Swapping side chains on a nanobody against an archaeal ribonucleoprotein

The target is a ribonucleoprotein from a Nitrosopumilaceae archaeon, possibly a single domain of it: MQQNVGKEVLIRLKSNITAKGKLKNFDQHLNLSLKDGNVKSEEKTELFDSMLLRGSDILMVSLSNNDHSKLKH

The starting nanobody, numbered sequentially along its chain, is: QVQLVESGGGSAQPGGSLRLSCAVSGSLNPGTVIGWFRQAPGKQRELVARIRIASGDTNYADSVKGRFTISRDNGWNTVYLQSNSLKPEDSAVYYCNVMKMLPPIDVVLAYWGQGTQVTVSS

This is the structural model for those sequences.
């Protein structure tokens, strides 16, 4: 998780909500801070400057770019 | 998308007043909180005042209580910070902030304005 700070991530949340943005920060409970992104629900996509989300709402975290071109670490 | 435009910054003498305005556009909801933060050079951004749109409940930093008043128009399109009895330590860039809850999940979306400079002469 620390190696992904500054990278764009896709986050699947409860209630069929997904979020995409640059990972800014996280804590030991996996509460996350994203910046310059969007959140999608069934009805709409909404842009944000930053987003705070609790680890308990997170189902999955992945890199949002095409990973065949990314460097492994 | 929520957008914010601050205005009303400028220079003041000690003891003077300025009224900051934040024009808010976009989709808000009843759980929205709008506030003012400030950041002086070399310091962290700190809360000044906030107002919960639905209830009108306000909260102030101790350093501004009794001198600053946050308010809104009858809608929620404009939020004001009336800043009285200004002191040199009030000098900072003032930012409008919208924090929007997104139920049913426990997340907060935040939006920031570009900032407006307040300078109180020493």

None of these binders has been made or tested, so every structure and every effect on binding is a computed prediction.

1. Is Val108→Ile, in the binder's CDR3 loop, bad news for binding? No, it is predicted to be neither good nor bad. Valine and isoleucine both hydrogen-bond backbone to backbone with Leu52, on a strand of the target. That pairing uses no side-chain atoms, which probably explains why an extra carbon matters so little. The starting sequence remains the working design.

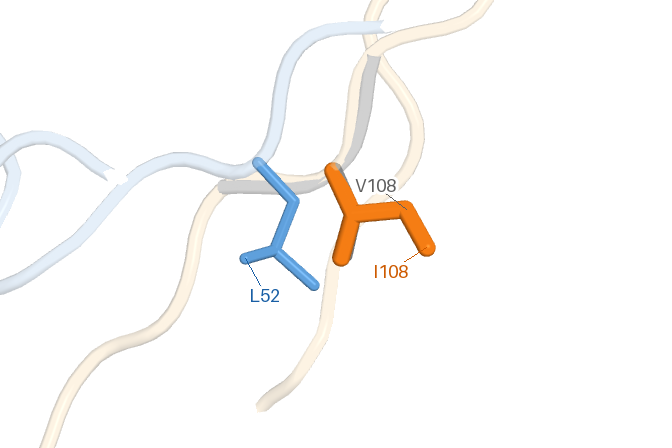
Val108→Ile beside the target's Leu52, with the old side chain in gray, the new one in orange and the target in blue. Dashes in these pictures mark polar contacts in a single prediction; the text follows the consensus of the predictions, so the two can differ.

2. Does the binder attach better after Tyr111→Trp, at the end of CDR3? Yes, it is predicted to attach better. Tryptophan keeps tyrosine's packing against the target's Leu47 and Phe48 and its hydrogen bond to the Leu47 backbone. It trades a hydrogen bond to the target's Glu46 for packing on that residue, while the binder's Leu109 loses touch with Glu46. The broader ring may cover this strand more fully. Trp111 joins the working design.

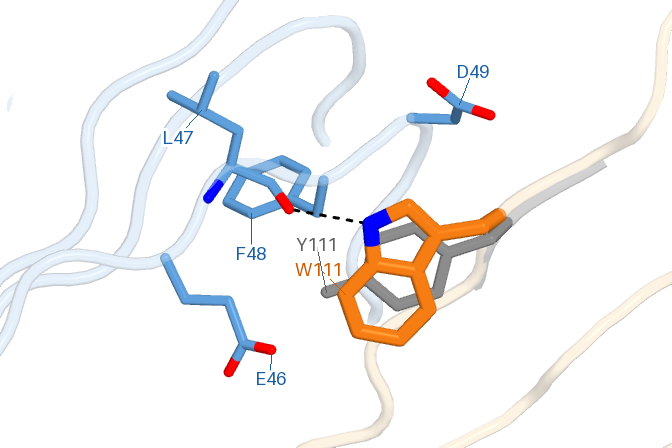
Tyr111→Trp with the target's Glu46, Leu47, Phe48 and Asp49.

3. What does Leu109→Asn, in CDR3, do to the bound state? It is predicted to destabilise it severely. Leucine nestles against the target's Val39, Phe48 and Met51, a hydrophobic cluster. With asparagine, the complex cannot be modelled with confidence. A polar amide is likely a poor match for greasy neighbours that offer little hydrogen bonding, so Leu109 stays.

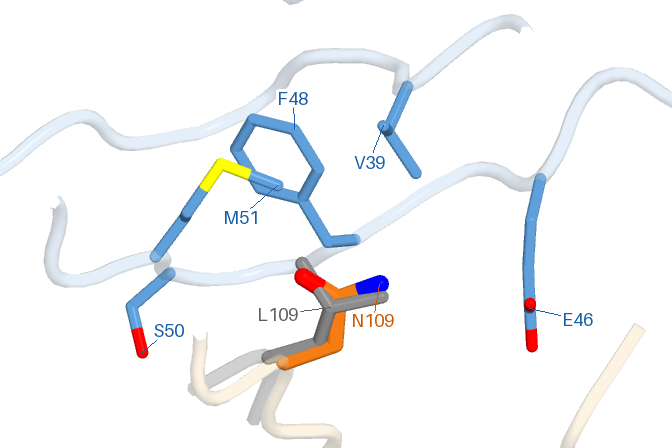
Leu109→Asn among the target's Val39, Phe48 and Met51.

4. True or false: compared with the working design, Asp106→Ser in CDR3 would favor binding? False; predicted binding is about the same. Serine gives up the salt bridge to the target's Arg54, but still packs against that arginine and still hydrogen-bonds through its backbone to the target's Asp57. The charge pair seems dispensable, as those exposed to water often are. The working design keeps Asp106.

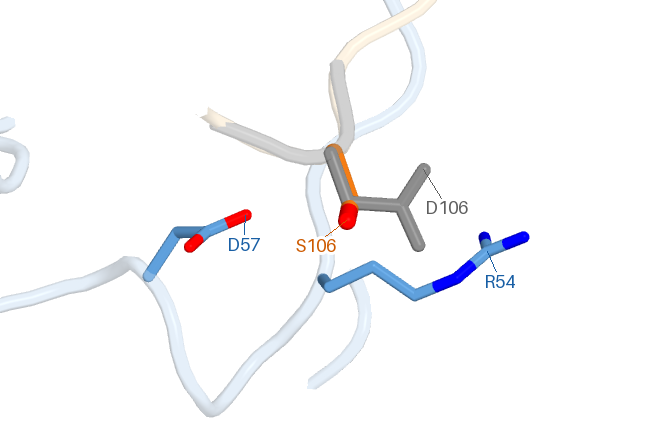
Asp106→Ser next to the target's Arg54 and Asp57.

5. Does Leu102→Ser, in CDR3, spell trouble for binding? Yes, the prediction is weaker binding. Leucine rests on the target's Val39, whereas the short, polar serine finds no lasting contact. Further along the binder, Pro104 picks up the target's Ile17, but Ile105 leaves the target's Lys14 and Asp106 loses its backbone bond to Asp57. Leucine may help hold this whole stretch in place, and it is retained.

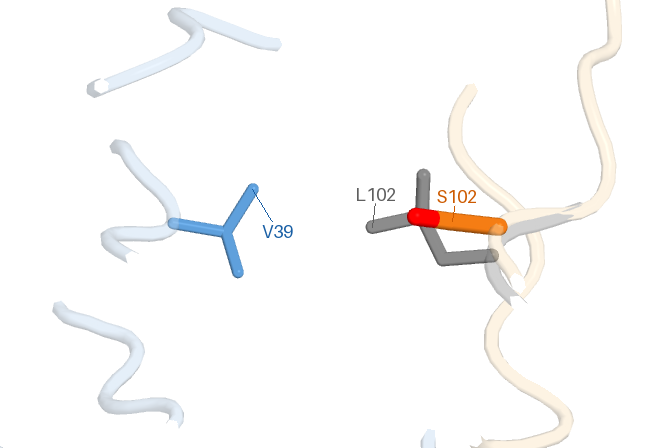
Leu102→Ser near the target's Val39.

6. After Leu102→Ile, does the binder hold the target more tightly? No, it is expected to hold less well. Isoleucine loses the packing on the target's Val39 and only grazes its Ile17. The binder's Pro104 gains contact with the target's Ser15, while the binder's Gln1 loses a hydrogen bond to the target's Leu47 backbone. Isoleucine is as greasy as leucine but branches nearer the backbone, so shape and reach appear to count here. Leu102 stays.

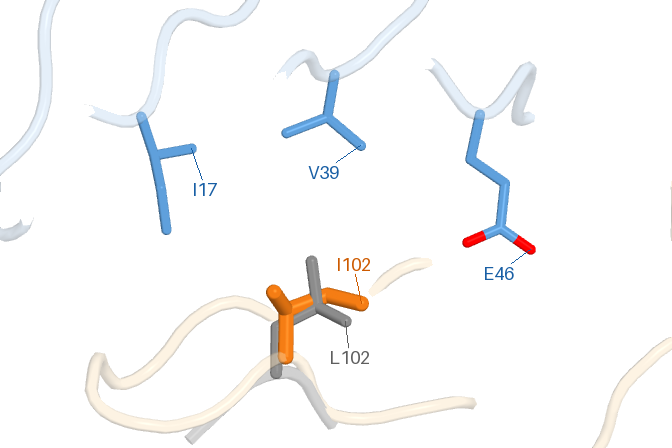
Leu102→Ile with the target's Ile17, Val39 and Glu46.

7. How does Ile105→Arg, in CDR3, affect the complex? The modelled complex is destabilised. Isoleucine lies against the target's Leu13, Lys14, Ile17 and Asp57. Arginine settles on none of them, and the binder's neighbouring Asp106 loses its backbone bond to Asp57. A long, charged side chain probably suits this partly hydrophobic patch poorly, especially beside a lysine. The swap is dropped.

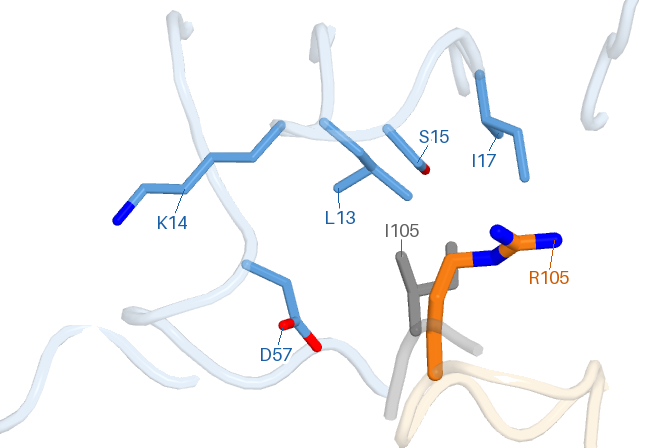
Ile105→Arg facing the target's Leu13, Lys14, Ile17 and Asp57.

8. True or false: Leu109→Trp would improve binding? False; it is predicted to weaken binding sharply. Leucine's fit against the target's Val39, Phe48 and Met51 gives way to a complex with no reliable placement. Tryptophan is largely hydrophobic, so greasiness alone is apparently not enough, and its rigid double ring may be too large for the space. The working design is unchanged.

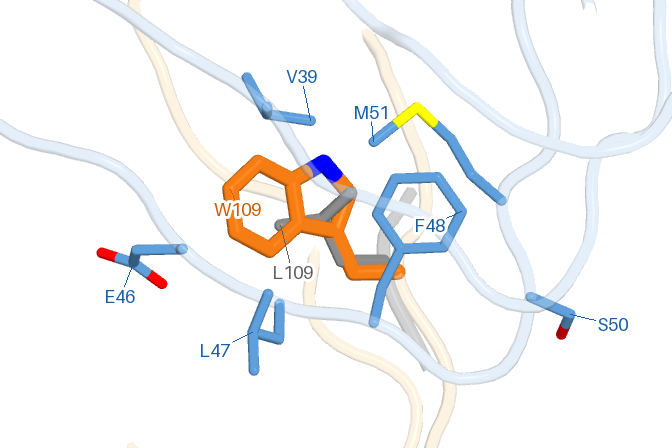
Leu109→Trp with the target's Val39, Phe48, Met51 and nearby strand residues.

9. Is Trp111→Val a setback for the binder? Yes, binding is predicted to suffer. Tryptophan packs along the target's Glu46, Leu47 and Phe48 and hydrogen-bonds to the Leu47 backbone. Valine loses that bond and merely brushes Leu47, Phe48 and Asp49, and the binder's Leu109 also slips off the target's Val39. A small side chain seems unable to span this surface, so Trp111 is kept.

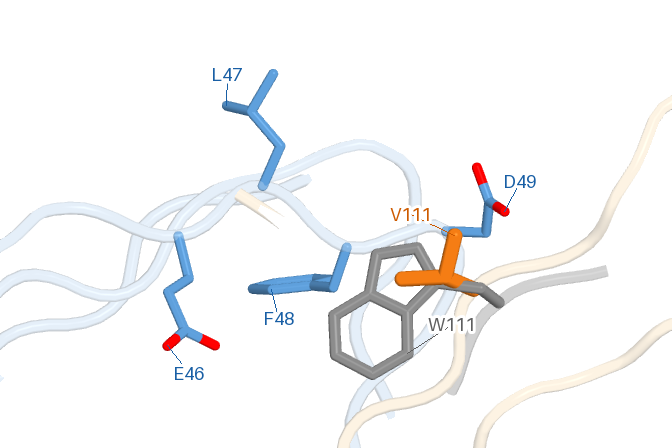
Trp111→Val alongside the target's Glu46, Leu47, Phe48 and Asp49.

10. Does Leu109→Phe make the binder attach better than before? No, it is predicted to attach far less well. Phenylalanine might look like a natural partner for the target's Val39, Phe48 and Met51, yet replacing the leucine that touches them leaves no trustworthy model of the complex. Together with the asparagine and tryptophan candidates, this suggests a site that is selective about shape as well as polarity. Leucine remains.

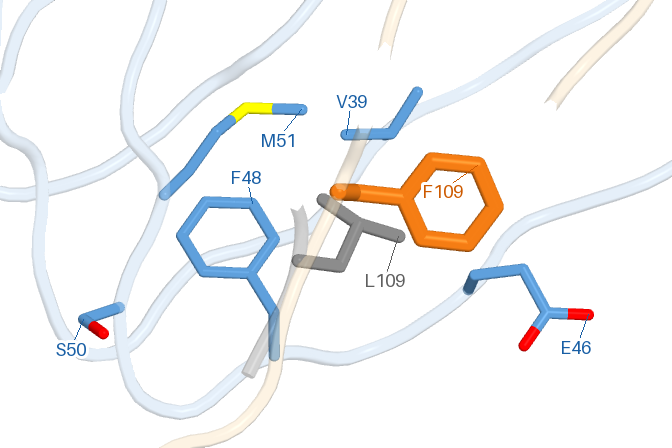
Leu109→Phe among the target's Val39, Phe48 and Met51.

11. What is the impact of Ala110→Ser, in CDR3, on the bound state? In the prediction, it is essentially unaltered. Alanine pairs its backbone with those of the target's Asp49 and Ser50, and serine does the same. The added hydroxyl finds no partner on the target, so it seems to bring neither benefit nor cost. The working design keeps alanine.

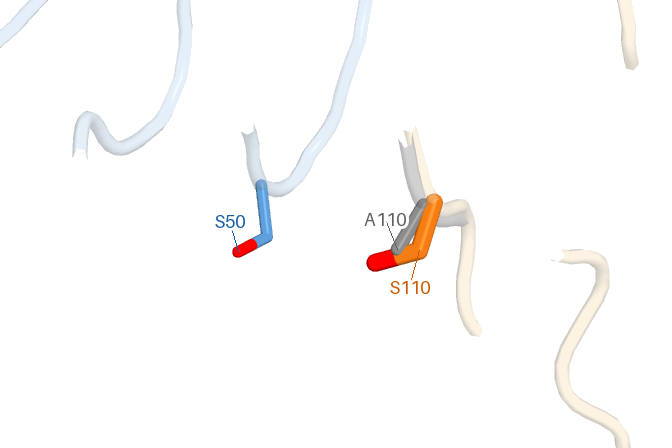
Ala110→Ser beside the target's Ser50.

12. True or false: Ile105→Val would strengthen binding? False; computed binding hardly changes. Valine, one carbon shorter, no longer reaches the target's Leu13 but still packs on its Lys14, Ile17 and Asp57. Set beside the arginine candidate, this suggests that a compact hydrophobic side chain matters more than touching Leu13. With nothing gained, Ile105 stays.

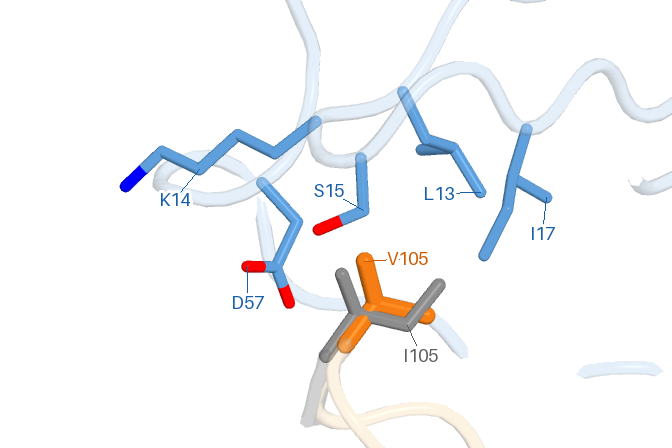
Ile105→Val facing the target's Leu13, Lys14, Ile17 and Asp57.

13. Does Ala110→Leu hurt binding? No, it is predicted neither to hurt nor to help. Leucine preserves alanine's backbone bonds to the target's Asp49 and Ser50 and adds packing against Ser50 and Leu52. There is evidently room in the model for a larger side chain, but new contacts need not bring a net gain. This candidate is not carried forward.

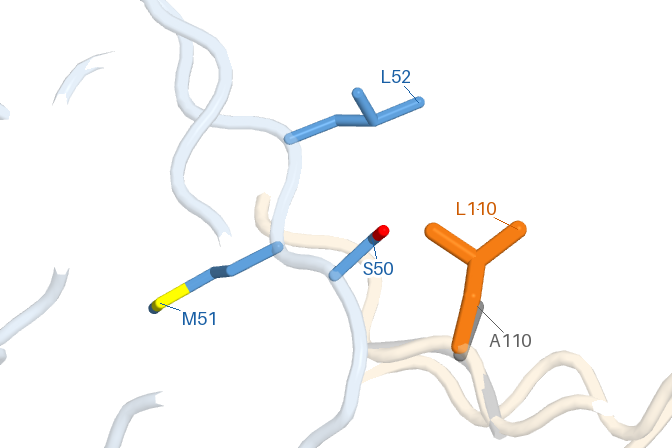
Ala110→Leu with the target's Ser50, Met51 and Leu52.

14. Is the binder's grip any better after Asp106→Pro? No, the predicted grip is weaker. Proline loses the packing and salt bridge with the target's Arg54 and the backbone bond to its Asp57, which it now only skims. The binder's Ile105 also leaves Asp57, though Pro104 gains the target's Ser15. Since serine managed without the salt bridge, the likelier causes are proline's missing backbone NH and the way its ring constrains the loop. Asp106 is retained.

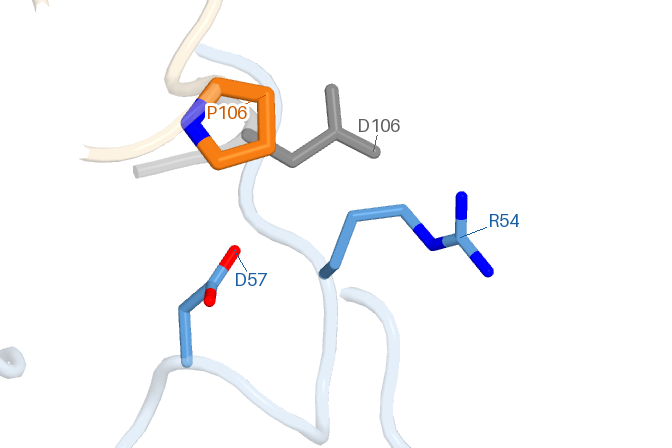
Asp106→Pro next to the target's Arg54 and Asp57.

15. How does the bound state respond to Ala110→Ile? It is predicted to be stabilised. Isoleucine keeps the backbone bonds to the target's Asp49 and Ser50 and adds packing on Ser50 and Leu52, while the binder's Ile105 loses the target's Leu13. Leucine reached the same partners without a gain, so contacts alone do not explain this. One possibility is that isoleucine's branching near the backbone favors the extended shape needed for strand pairing. Ile110 joins the working design.

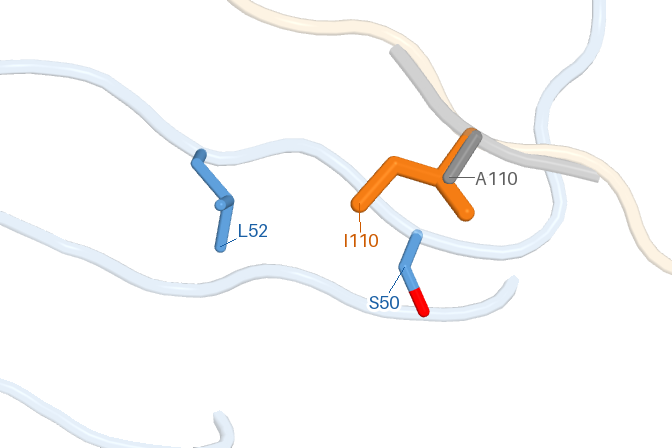
Ala110→Ile against the target's Ser50 and Leu52.

16. True or false: with Ile110 in place, the reversal Trp111→Tyr would favor binding? False; it is expected to disfavor binding. Tyrosine again hydrogen-bonds to the target's Glu46 instead of packing on it, and keeps the contacts with Leu47 and Phe48. The binder's Ile105 regains the target's Leu13, and its Leu109 regains Glu46. Even so, the larger ring is preferred with either alanine or isoleucine next door, and Trp111 stays.

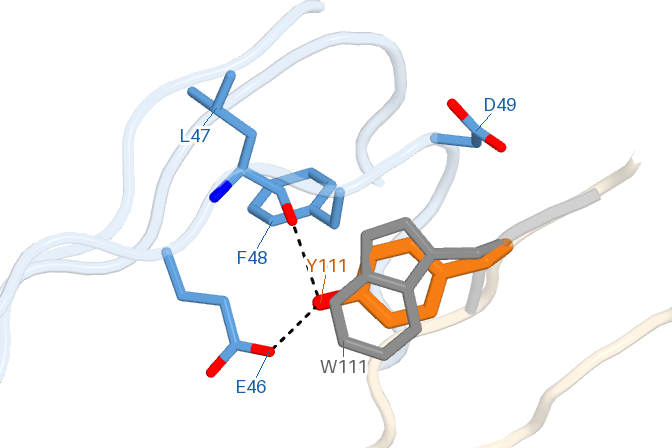
Trp111→Tyr with the target's Glu46, Leu47, Phe48 and Asp49.

17. Is Leu109→Pro bad news for binding? Yes, it is predicted to be very bad news. Leucine's seat on the target's Val39, Phe48 and Met51 is replaced by a complex too uncertain to interpret. Proline probably cannot fill the same space, and it may also distort the binder's backbone between positions 108 and 110, both of which pair with the target. The swap is discarded.

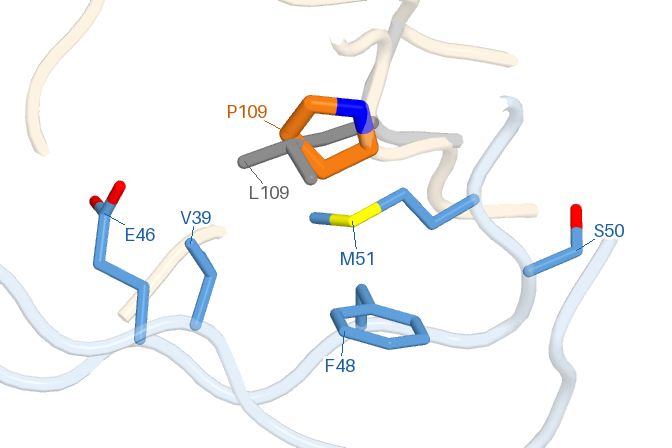
Leu109→Pro among the target's Val39, Phe48 and Met51.

18. Does the binder attach better after Lys100→Arg, in CDR3? Yes, tighter attachment is predicted. Like lysine, arginine forms a salt bridge with the target's Glu46 while sitting near the like-charged Lys44. The binder's Ile105 recovers the target's Leu13, and its Trp111 stops packing on Glu46 and Leu47. These shifts do not clearly explain the gain, though arginine's broad, flat charged group may engage the glutamate more favorably. Arg100 joins the working design.

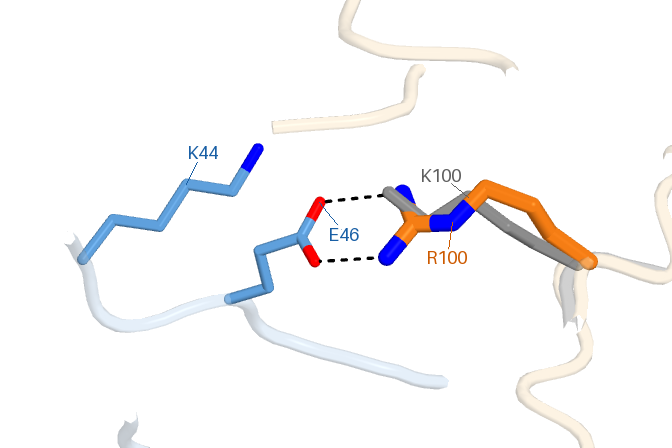
Lys100→Arg near the target's Lys44 and Glu46.

The best design overall carries Lys100→Arg + Ala110→Ile + Tyr111→Trp. It is predicted to bind far better than the starting nanobody, and its interface is modelled with confidence.

Its sequence is: QVQLVESGGGSAQPGGSLRLSCAVSGSLNPGTVIGWFRQAPGKQRELVARIRIASGDTNYADSVKGRFTISRDNGWNTVYLQSNSLKPEDSAVYYCNVMRMLPPIDVVLIWWGQGTQVTVSS

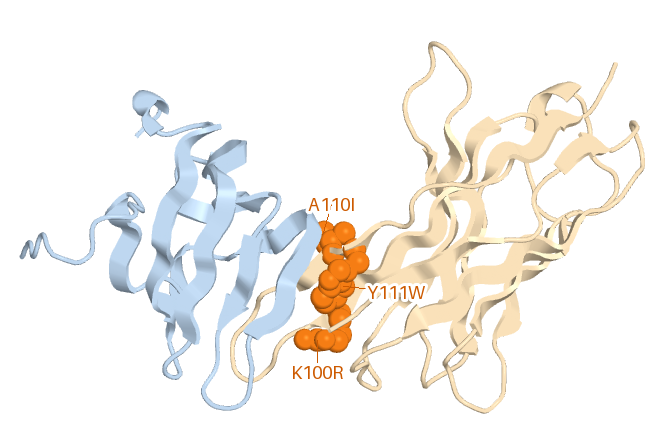
The whole final complex, with the target in pale blue, the binder in pale orange and the side chains that differ from the start as orange spheres.

So what does this target want from a binder? The predictions favor a CDR3 that lies along the target's strand, with the backbones of binder positions 108 and 110 bonded to the target's Leu52, Asp49 and Ser50. The backbone of the binder's framework Trp112 adds a bond to Asp49. Within that stretch, leucine at 109 is the most sensitive choice tested, fitting against the target's Val39, Phe48 and Met51. Position 110 does best with isoleucine and 111 with tryptophan, while 108 accepts valine or isoleucine.

Earlier in the loop, the predictions favor arginine at 100, facing the target's Glu46, and leucine at 102, reaching its Val39. Position 105 suits a compact hydrophobic residue, either isoleucine or valine, and 106 appears to need its backbone bond to the target's Asp57 more than its charge. The binder's Val107 packs on the target's Met51 and Leu53, but was never varied.

The swaps they advise against are asparagine, proline or a large aromatic ring at 109, serine or isoleucine at 102, arginine at 105, proline at 106, and a step down to tyrosine or valine at 111. On this surface, predicted binding seems to depend on preserving the backbone pairing and matching each side chain's shape to its site.